Interviewer: The surface this binder covers is a patch of helices and loops on a VapC family toxin from a Verrucomicrobiota type II toxin-antitoxin system.

The target is: MPMILLDTCTLLWLAMEPQKLSAHASTTLDQASIVWISAISAFEIAQKHAKGKLLLPLSPREWIETAMASHQLRLLPLDLESAVAAAALPNHHADPFDRLLIATAMHHQLTLVTPDPHIHAYPNLSTTW

The starting minibinder, 63 residues long, is: MKSTERKIRRFLFQLYMAAKAIAAGLPSEETAEYFAERLAELRKNDPEVYREIMRELRRLLSR

Structure prediction before any mutation:
């Protein structure tokens, strides 16, 4: 059973718009031994909500806690190695949140569940959708 | 945790989030239609599970 990391988009869709998950991503989520989310996704969600760029039906803290409890997600903190490695990634993707998630998945040997074809293009990264 | 229990729990909280979004006036017609269809299927195919899910949803929304 693989251990997986959700990107922020997949987390949002899992919690609020599950019709947007691919059949394969949904099956992977149902069968995974551990489903991780990153503290970086928590920060991205809270920051975008504070800026009015993400609408949530609950406060960001309540939303994240409910999603974690409801979908049995574990929170992975950002470690020094992942944070530094993100800056050195090839320039396939400019978004700093996504670069941190990619580096986290590489460092912890997690499969990143993401619809983003630019993330799938990274070498030495396990991805699925 | 058992895969079947995980799927039921996941669906319940997806419904909860959808209901909260509707109450907050967030645009989500596609999502509302998705859940309406899934609920109609559940009610037809497994009415005991449907009733339990609706009972739990009402309980969560009353908080």
């Amino acid at each position: 059973m693989p251990m997986i990391l959700l990107d922020t988009c997949t987390l949002l869709w899992l919690a609020m718009e599950p019709q947007k998950l691919s059949a394969h991503a949904s099956t992977t989520l149902d069968q995974a031994s551990i489903v991780w989310i990153s503290a970086i996704s928590a920060f991205e969600i809270a920051q975008k909500h504070a800026k009015g760029k993400l609408l949530l039906p609950l406060s960001p803290r309540e939303w994240i806690e409910t999603a974690m409890a409801s979908h049995q997600l574990r929170l992975l903190p950002l470690d020094l190695e992942s944070a530094v490695a993100a800056a050195a990634l090839p320039n396939h993707h400019a978004d700093p949140f996504d670069r941190l998630l990619i580096a986290t998945a590489m460092h912890h040997q997690l499969t990143l569940v993401t619809p983003d074809p630019h993330i799938h293009a990274y070498p030495n990264l396990s991805t699925t959708w | 945790m058992k895969s079947t229990e995980r799927k039921i729990r996941r669906f319940l909280f997806q419904l909860y989030m959808a209901a909260k979004a509707i109450a907050a006036g967030l645009p989500s017609e596609e999502t509302a239609e998705y859940f309406a269809e899934r609920l109609a299927e559940l009610r037809k195919n497994d009415p005991e599970v449907y009733r339990e899910i609706m009972r739990e949803l009402r309980r969560l929304l009353s908080r």

How do they meet?

Designer: The binder's first helix runs from target Asp30 and His71 across to target Pro57. A binder loop covers target Leu55 to Pro57, and the second helix meets target Pro18 and Gln19. All structures and outcomes here are computed, with no experiment behind them.

Interviewer: Each round alters the current lead, initially the starting design. What is the net effect of K20Y?

Designer: A large predicted loss in binding. Binder Lys20, in the first helix, rests against target Pro57. With tyrosine, the binder cannot be placed reliably, so contacts offer no explanation.

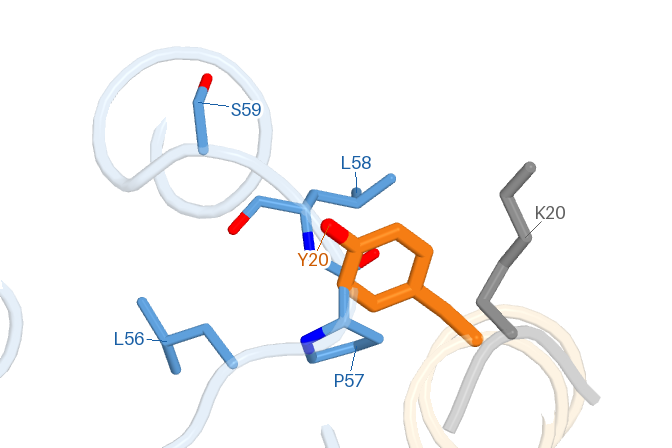
K20Y is overlaid on the earlier pose, with the old side chain gray, the new one orange and target Leu56 to Ser59 blue. Throughout, dashed lines are the polar contacts of just the one model drawn; the discussion ignores those that don't recur across predictions.

Interviewer: Is R6K favourable or unfavourable?

Designer: Favourable in the prediction, and it becomes the current lead. Binder Arg6, in the first helix, hydrogen-bonds to the backbone of target Leu29, Asp30 and Ala32. Lysine keeps only the Leu29 bond, while binder Lys20 gains contact with target Leu58. The helix may sit better overall despite the lost bonds.

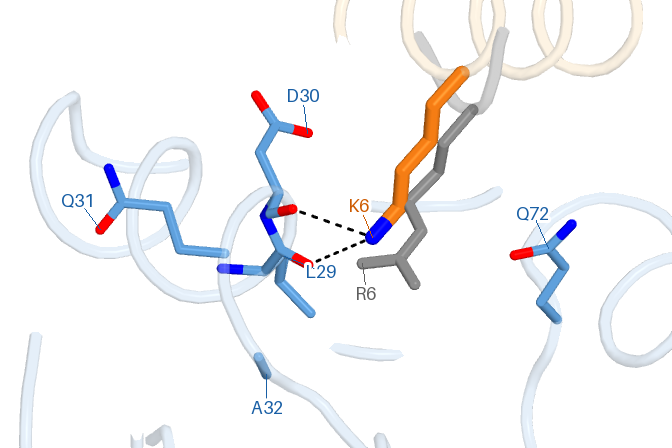
R6K is shown with target Leu29, Asp30 and Ala32.

Interviewer: Does Y34T bring stronger binding?

Designer: No, predicted binding weakens sharply. Binder Tyr34, in the second helix, lies against target Pro18 and Gln19. Threonine yields no dependable arrangement, perhaps because it cannot cover what the ring does.

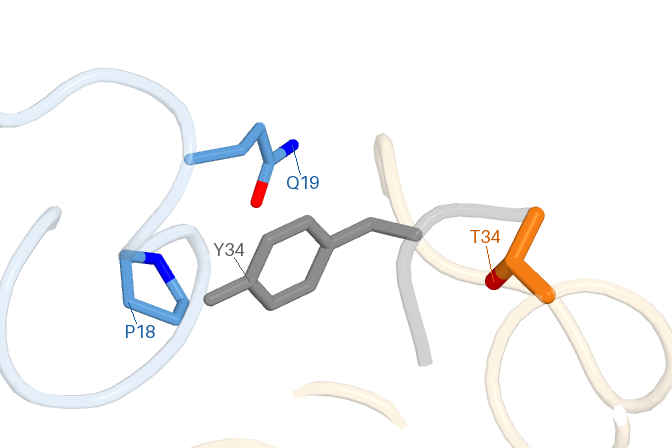
Y34T is overlaid on the earlier pose beside target Pro18 and Gln19.

Interviewer: Should Y34N be avoided?

Designer: Yes, modelled binding drops steeply, again with no trustworthy placement. Aromatic rings often stack well on proline, and both small polar replacements probably forfeit that fit with target Pro18.

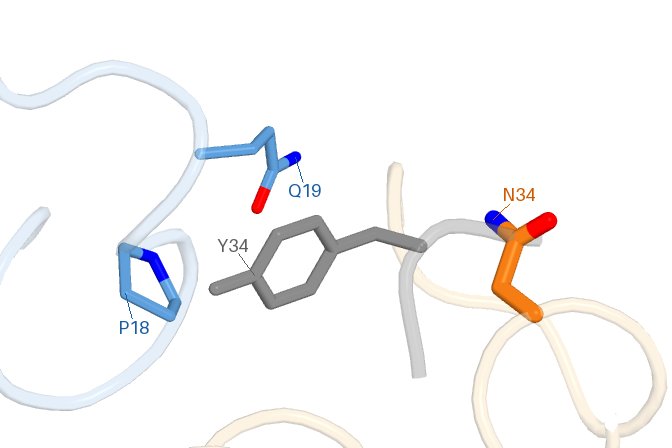
Y34N is overlaid on the earlier pose beside target Pro18 and Gln19.

Interviewer: What does K7Q do to binding overall?

Designer: It gives a predicted gain, so the current lead is now R6K/K7Q. Binder Lys7, in the first helix, simply lies against target Asp30. Glutamine keeps that contact and adds a hydrogen bond, which may outweigh binder Lys20 losing target Leu58. A well-placed amide can apparently serve better than an opposite charge.

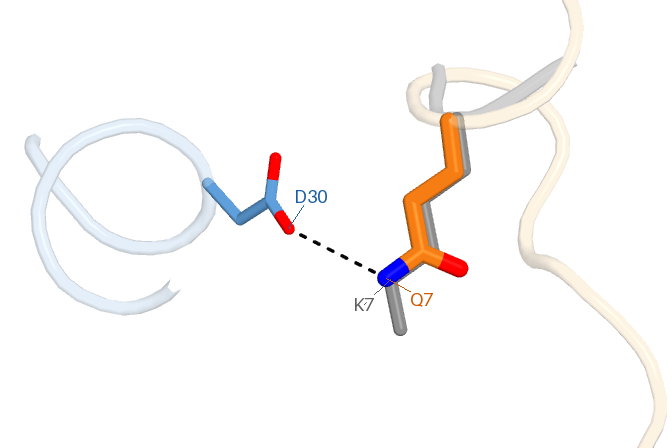
K7Q is shown with target Asp30.

Interviewer: Does K20R help or hurt?

Designer: It hurts predicted binding. Arginine meets target Pro57 as lysine does, and binder Ala21 also gains contact there, so the contacts don't explain the decline. Lysine stays.

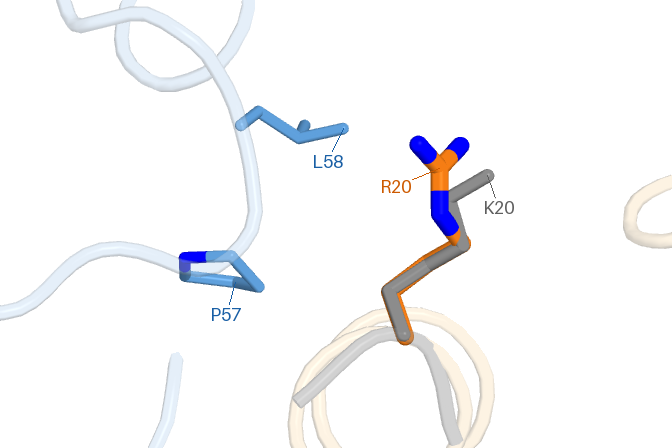
K20R is shown with target Pro57 and Leu58.

Interviewer: Does R10Q strengthen binding over the current lead?

Designer: No, computed binding is far weaker. Binder Arg10, in the first helix, forms a salt bridge with target Asp30, hydrogen-bonds to target His71, and presses against that histidine and target Leu14. Glutamine, shorter and uncharged, retains only the His71 packing. Binder Gln7 also loses its hydrogen bond, and a new one from binder Thr31 to target Glu17 evidently cannot compensate.

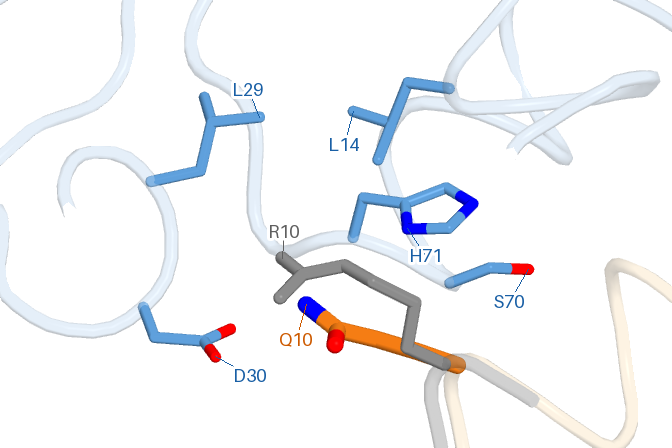
R10Q is shown with target Leu14, Asp30 and His71.

Interviewer: Is R10I a mutation to avoid?

Designer: Yes, expected binding falls heavily, and the binder's placement becomes uncertain. Isoleucine can form neither arginine's salt bridge nor its hydrogen bond, which suggests that hydrophobic bulk is insufficient here.

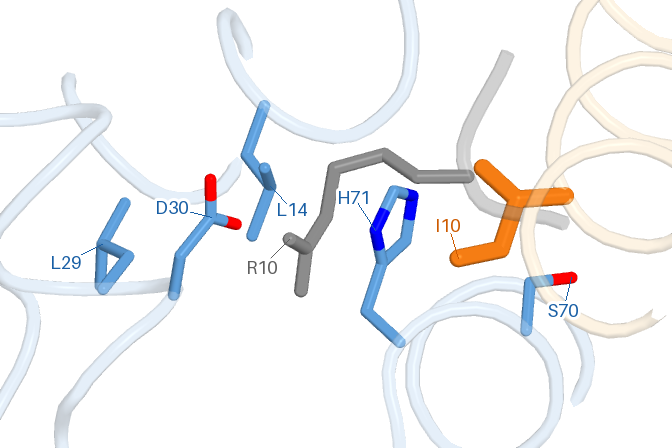
R10I is shown with target Leu14, Asp30 and His71.

Interviewer: What is the net result of T31G?

Designer: A predicted loss. Binder Thr31, in the second helix, hydrogen-bonds to target Gln19, which glycine only grazes. Binder Glu30 gains contact with that glutamine, and binder Arg10 bonds to the backbone of target His71, but losing the hydroxyl and perhaps loosening the helix seem to cost more.

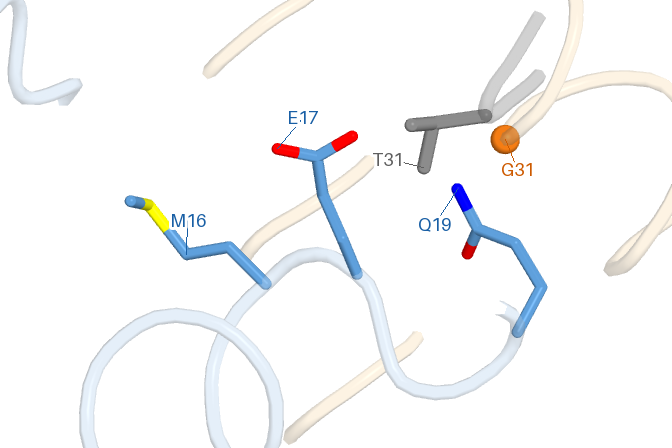
T31G is shown with target Met16, Glu17 and Gln19.

Interviewer: Would you call K6I favourable or unfavourable?

Designer: Strongly unfavourable, as modelled. Binder Lys6 bonds to the backbone of target Leu29. Isoleucine has no side-chain donor and lies against target Gln72 instead. Binder Arg10 gains a backbone bond to target His71 but loses target Leu14, suggesting a shifted helix.

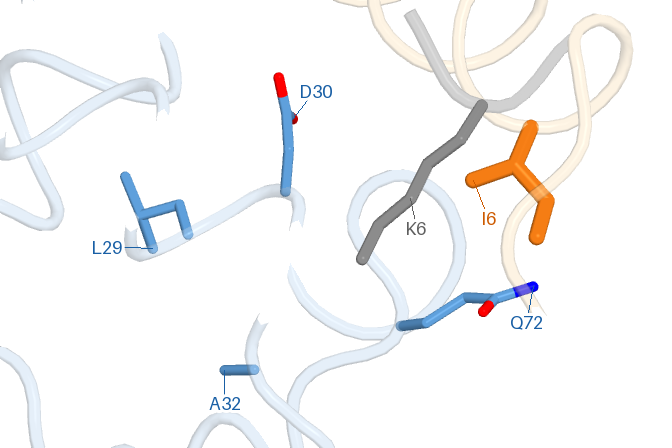
K6I is shown with target Leu29 and Gln72.

Interviewer: Does K6Y make binding stronger?

Designer: No, it is predicted to be much weaker. Tyrosine trades the backbone bond to target Leu29 for one to target His71, and settles against target His71 and Gln72. Binder Lys2 picks up target Asp30, but binder Arg10 loses target Leu14 and binder Leu26 loses target Pro57. Accommodating the ring may disturb packing along the interface.

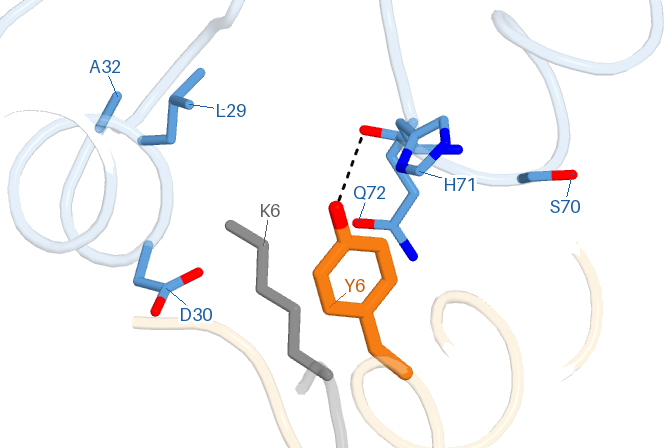
K6Y is shown with target Leu29, His71 and Gln72.

Interviewer: Should a design steer clear of K6E?

Designer: Yes, predicted binding plunges, and no reliable complex emerges. Where lysine donates a hydrogen bond to the target backbone, glutamate would probably be repelled by carbonyl oxygens and nearby target Asp30.

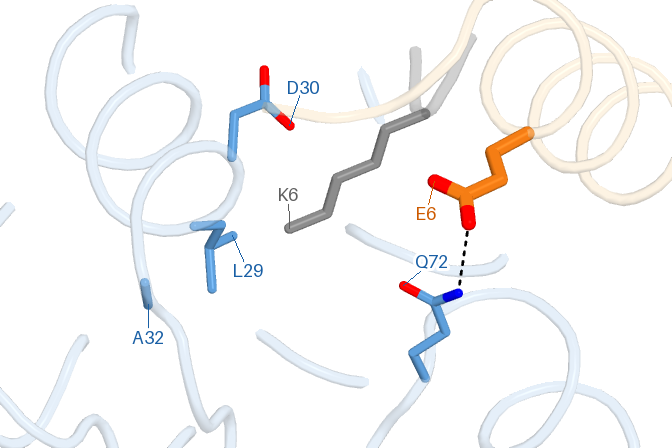
K6E is shown with target Leu29, Asp30 and Ala32.

Interviewer: On balance, what does R10Y do?

Designer: It causes a large computed loss, leaving the binding geometry unresolved. Like glutamine and isoleucine, tyrosine lacks the positive charge that pairs binder Arg10 with target Asp30, a plausible common cause.

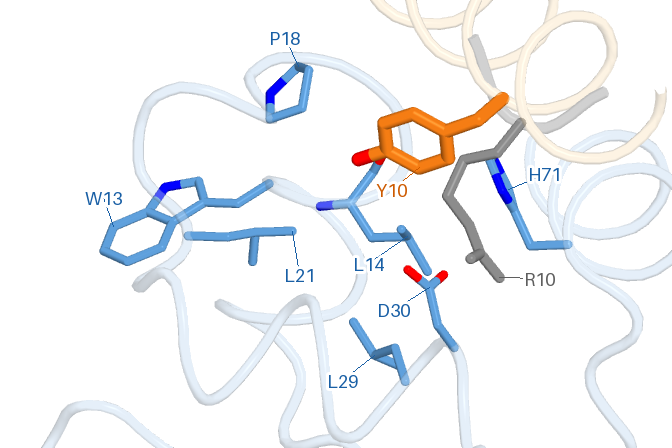
R10Y is overlaid on the earlier pose near target Leu14, Asp30 and His71.

Interviewer: Is F13G good or bad for binding?

Designer: Very good in the prediction, and it joins the current lead. Binder Phe13, in the first helix, leans on target Ser70, which glycine hardly reaches. Meanwhile binder Lys6 gains a backbone bond to target Ala32, binder Tyr16 meets target Thr66, and binder Lys20 regains target Leu58. Glycine usually destabilizes helices, but removing the ring may let this one settle closer.

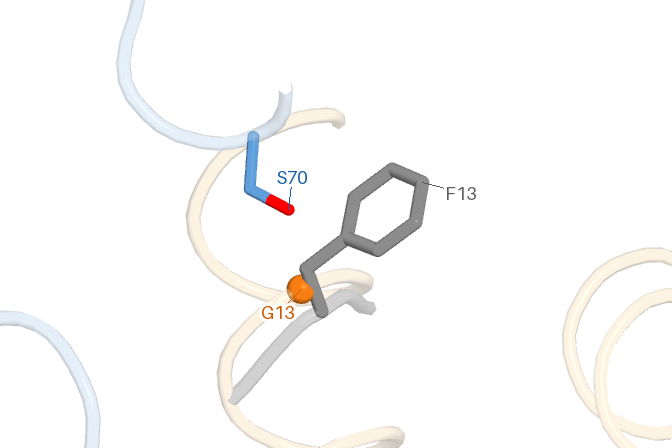
F13G is shown with target Ser70.

Interviewer: Does L60G tighten binding?

Designer: No, modelled binding weakens greatly. Binder position 60, in the third helix, makes no lasting target contact with either residue. Yet binder Arg10 loses a hydrogen bond to target His71, and binder Ala21 and Pro27 lose target Pro57 and Leu55, respectively. The leucine may support the fold that positions them.

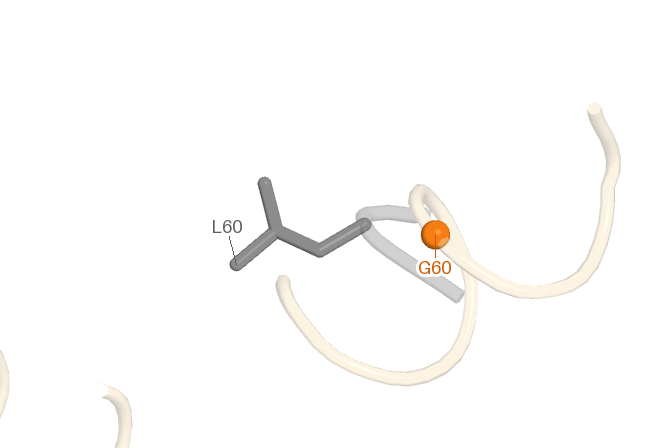
L60G is shown with the old binder laid onto the new pose and no target residue close enough to draw.

Interviewer: Should A24Q be avoided?

Designer: Not necessarily; it is predicted to be about neutral. Binder Ala24, in the first helix, has no consistent target contact. Glutamine touches target Pro57 and bonds to its backbone, while binder Pro27 loses target Leu55. These changes may cancel, and the current lead keeps alanine.

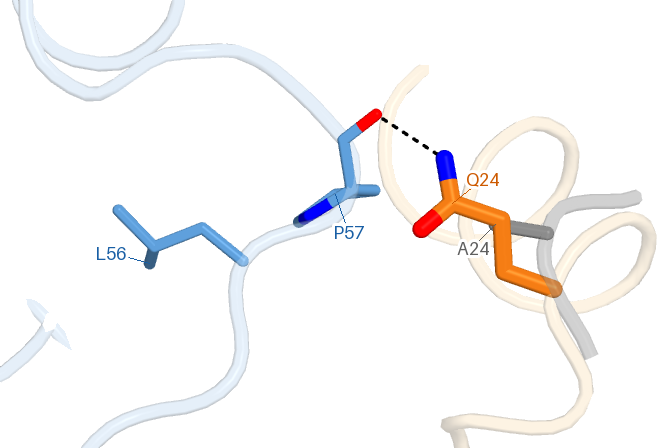
A24Q is shown with target Leu56 and Pro57.

Interviewer: Which design comes out best overall?

Designer: R6K/K7Q/F13G, with a confidently modelled interface and far better predicted binding than the start.

Its sequence is: MKSTEKQIRRFLGQLYMAAKAIAAGLPSEETAEYFAERLAELRKNDPEVYREIMRELRRLLSR

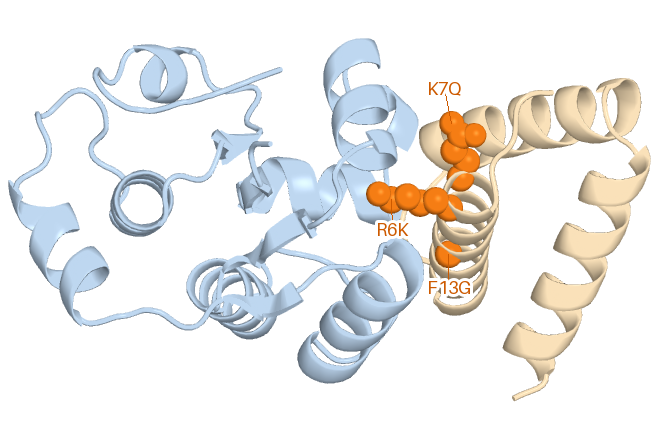
The whole final complex shows the target in pale blue and the binder in pale orange, with side chains that differ from the start as orange spheres.

Interviewer: What does this target want from a binder?

Designer: The predictions favor hydrogen-bond donors around target Asp30 and the neighbouring backbone: binder Lys6, Gln7 and Arg10, the last combining a salt bridge with packing on target Leu14 and His71. At target Pro18 and Gln19, they favor the ring of binder Tyr34 and the hydroxyl of binder Thr31. Opposite target Ser70, glycine outdoes phenylalanine at binder position 13, though other small residues are untested. Beside target Pro57, lysine is preferred to arginine or tyrosine at binder position 20.

Binder Met17, Leu26 and Phe35 supply hydrophobic packing, and binder Arg9 and Gln14 bond to the target backbone, but no mutation tests them. On the binder, the predictions argue against hydrophobic, aromatic or acidic residues at position 6, uncharged ones at 10, small polar ones at 34, and glycine at 31 or at 60, even though that last position lies away from the target.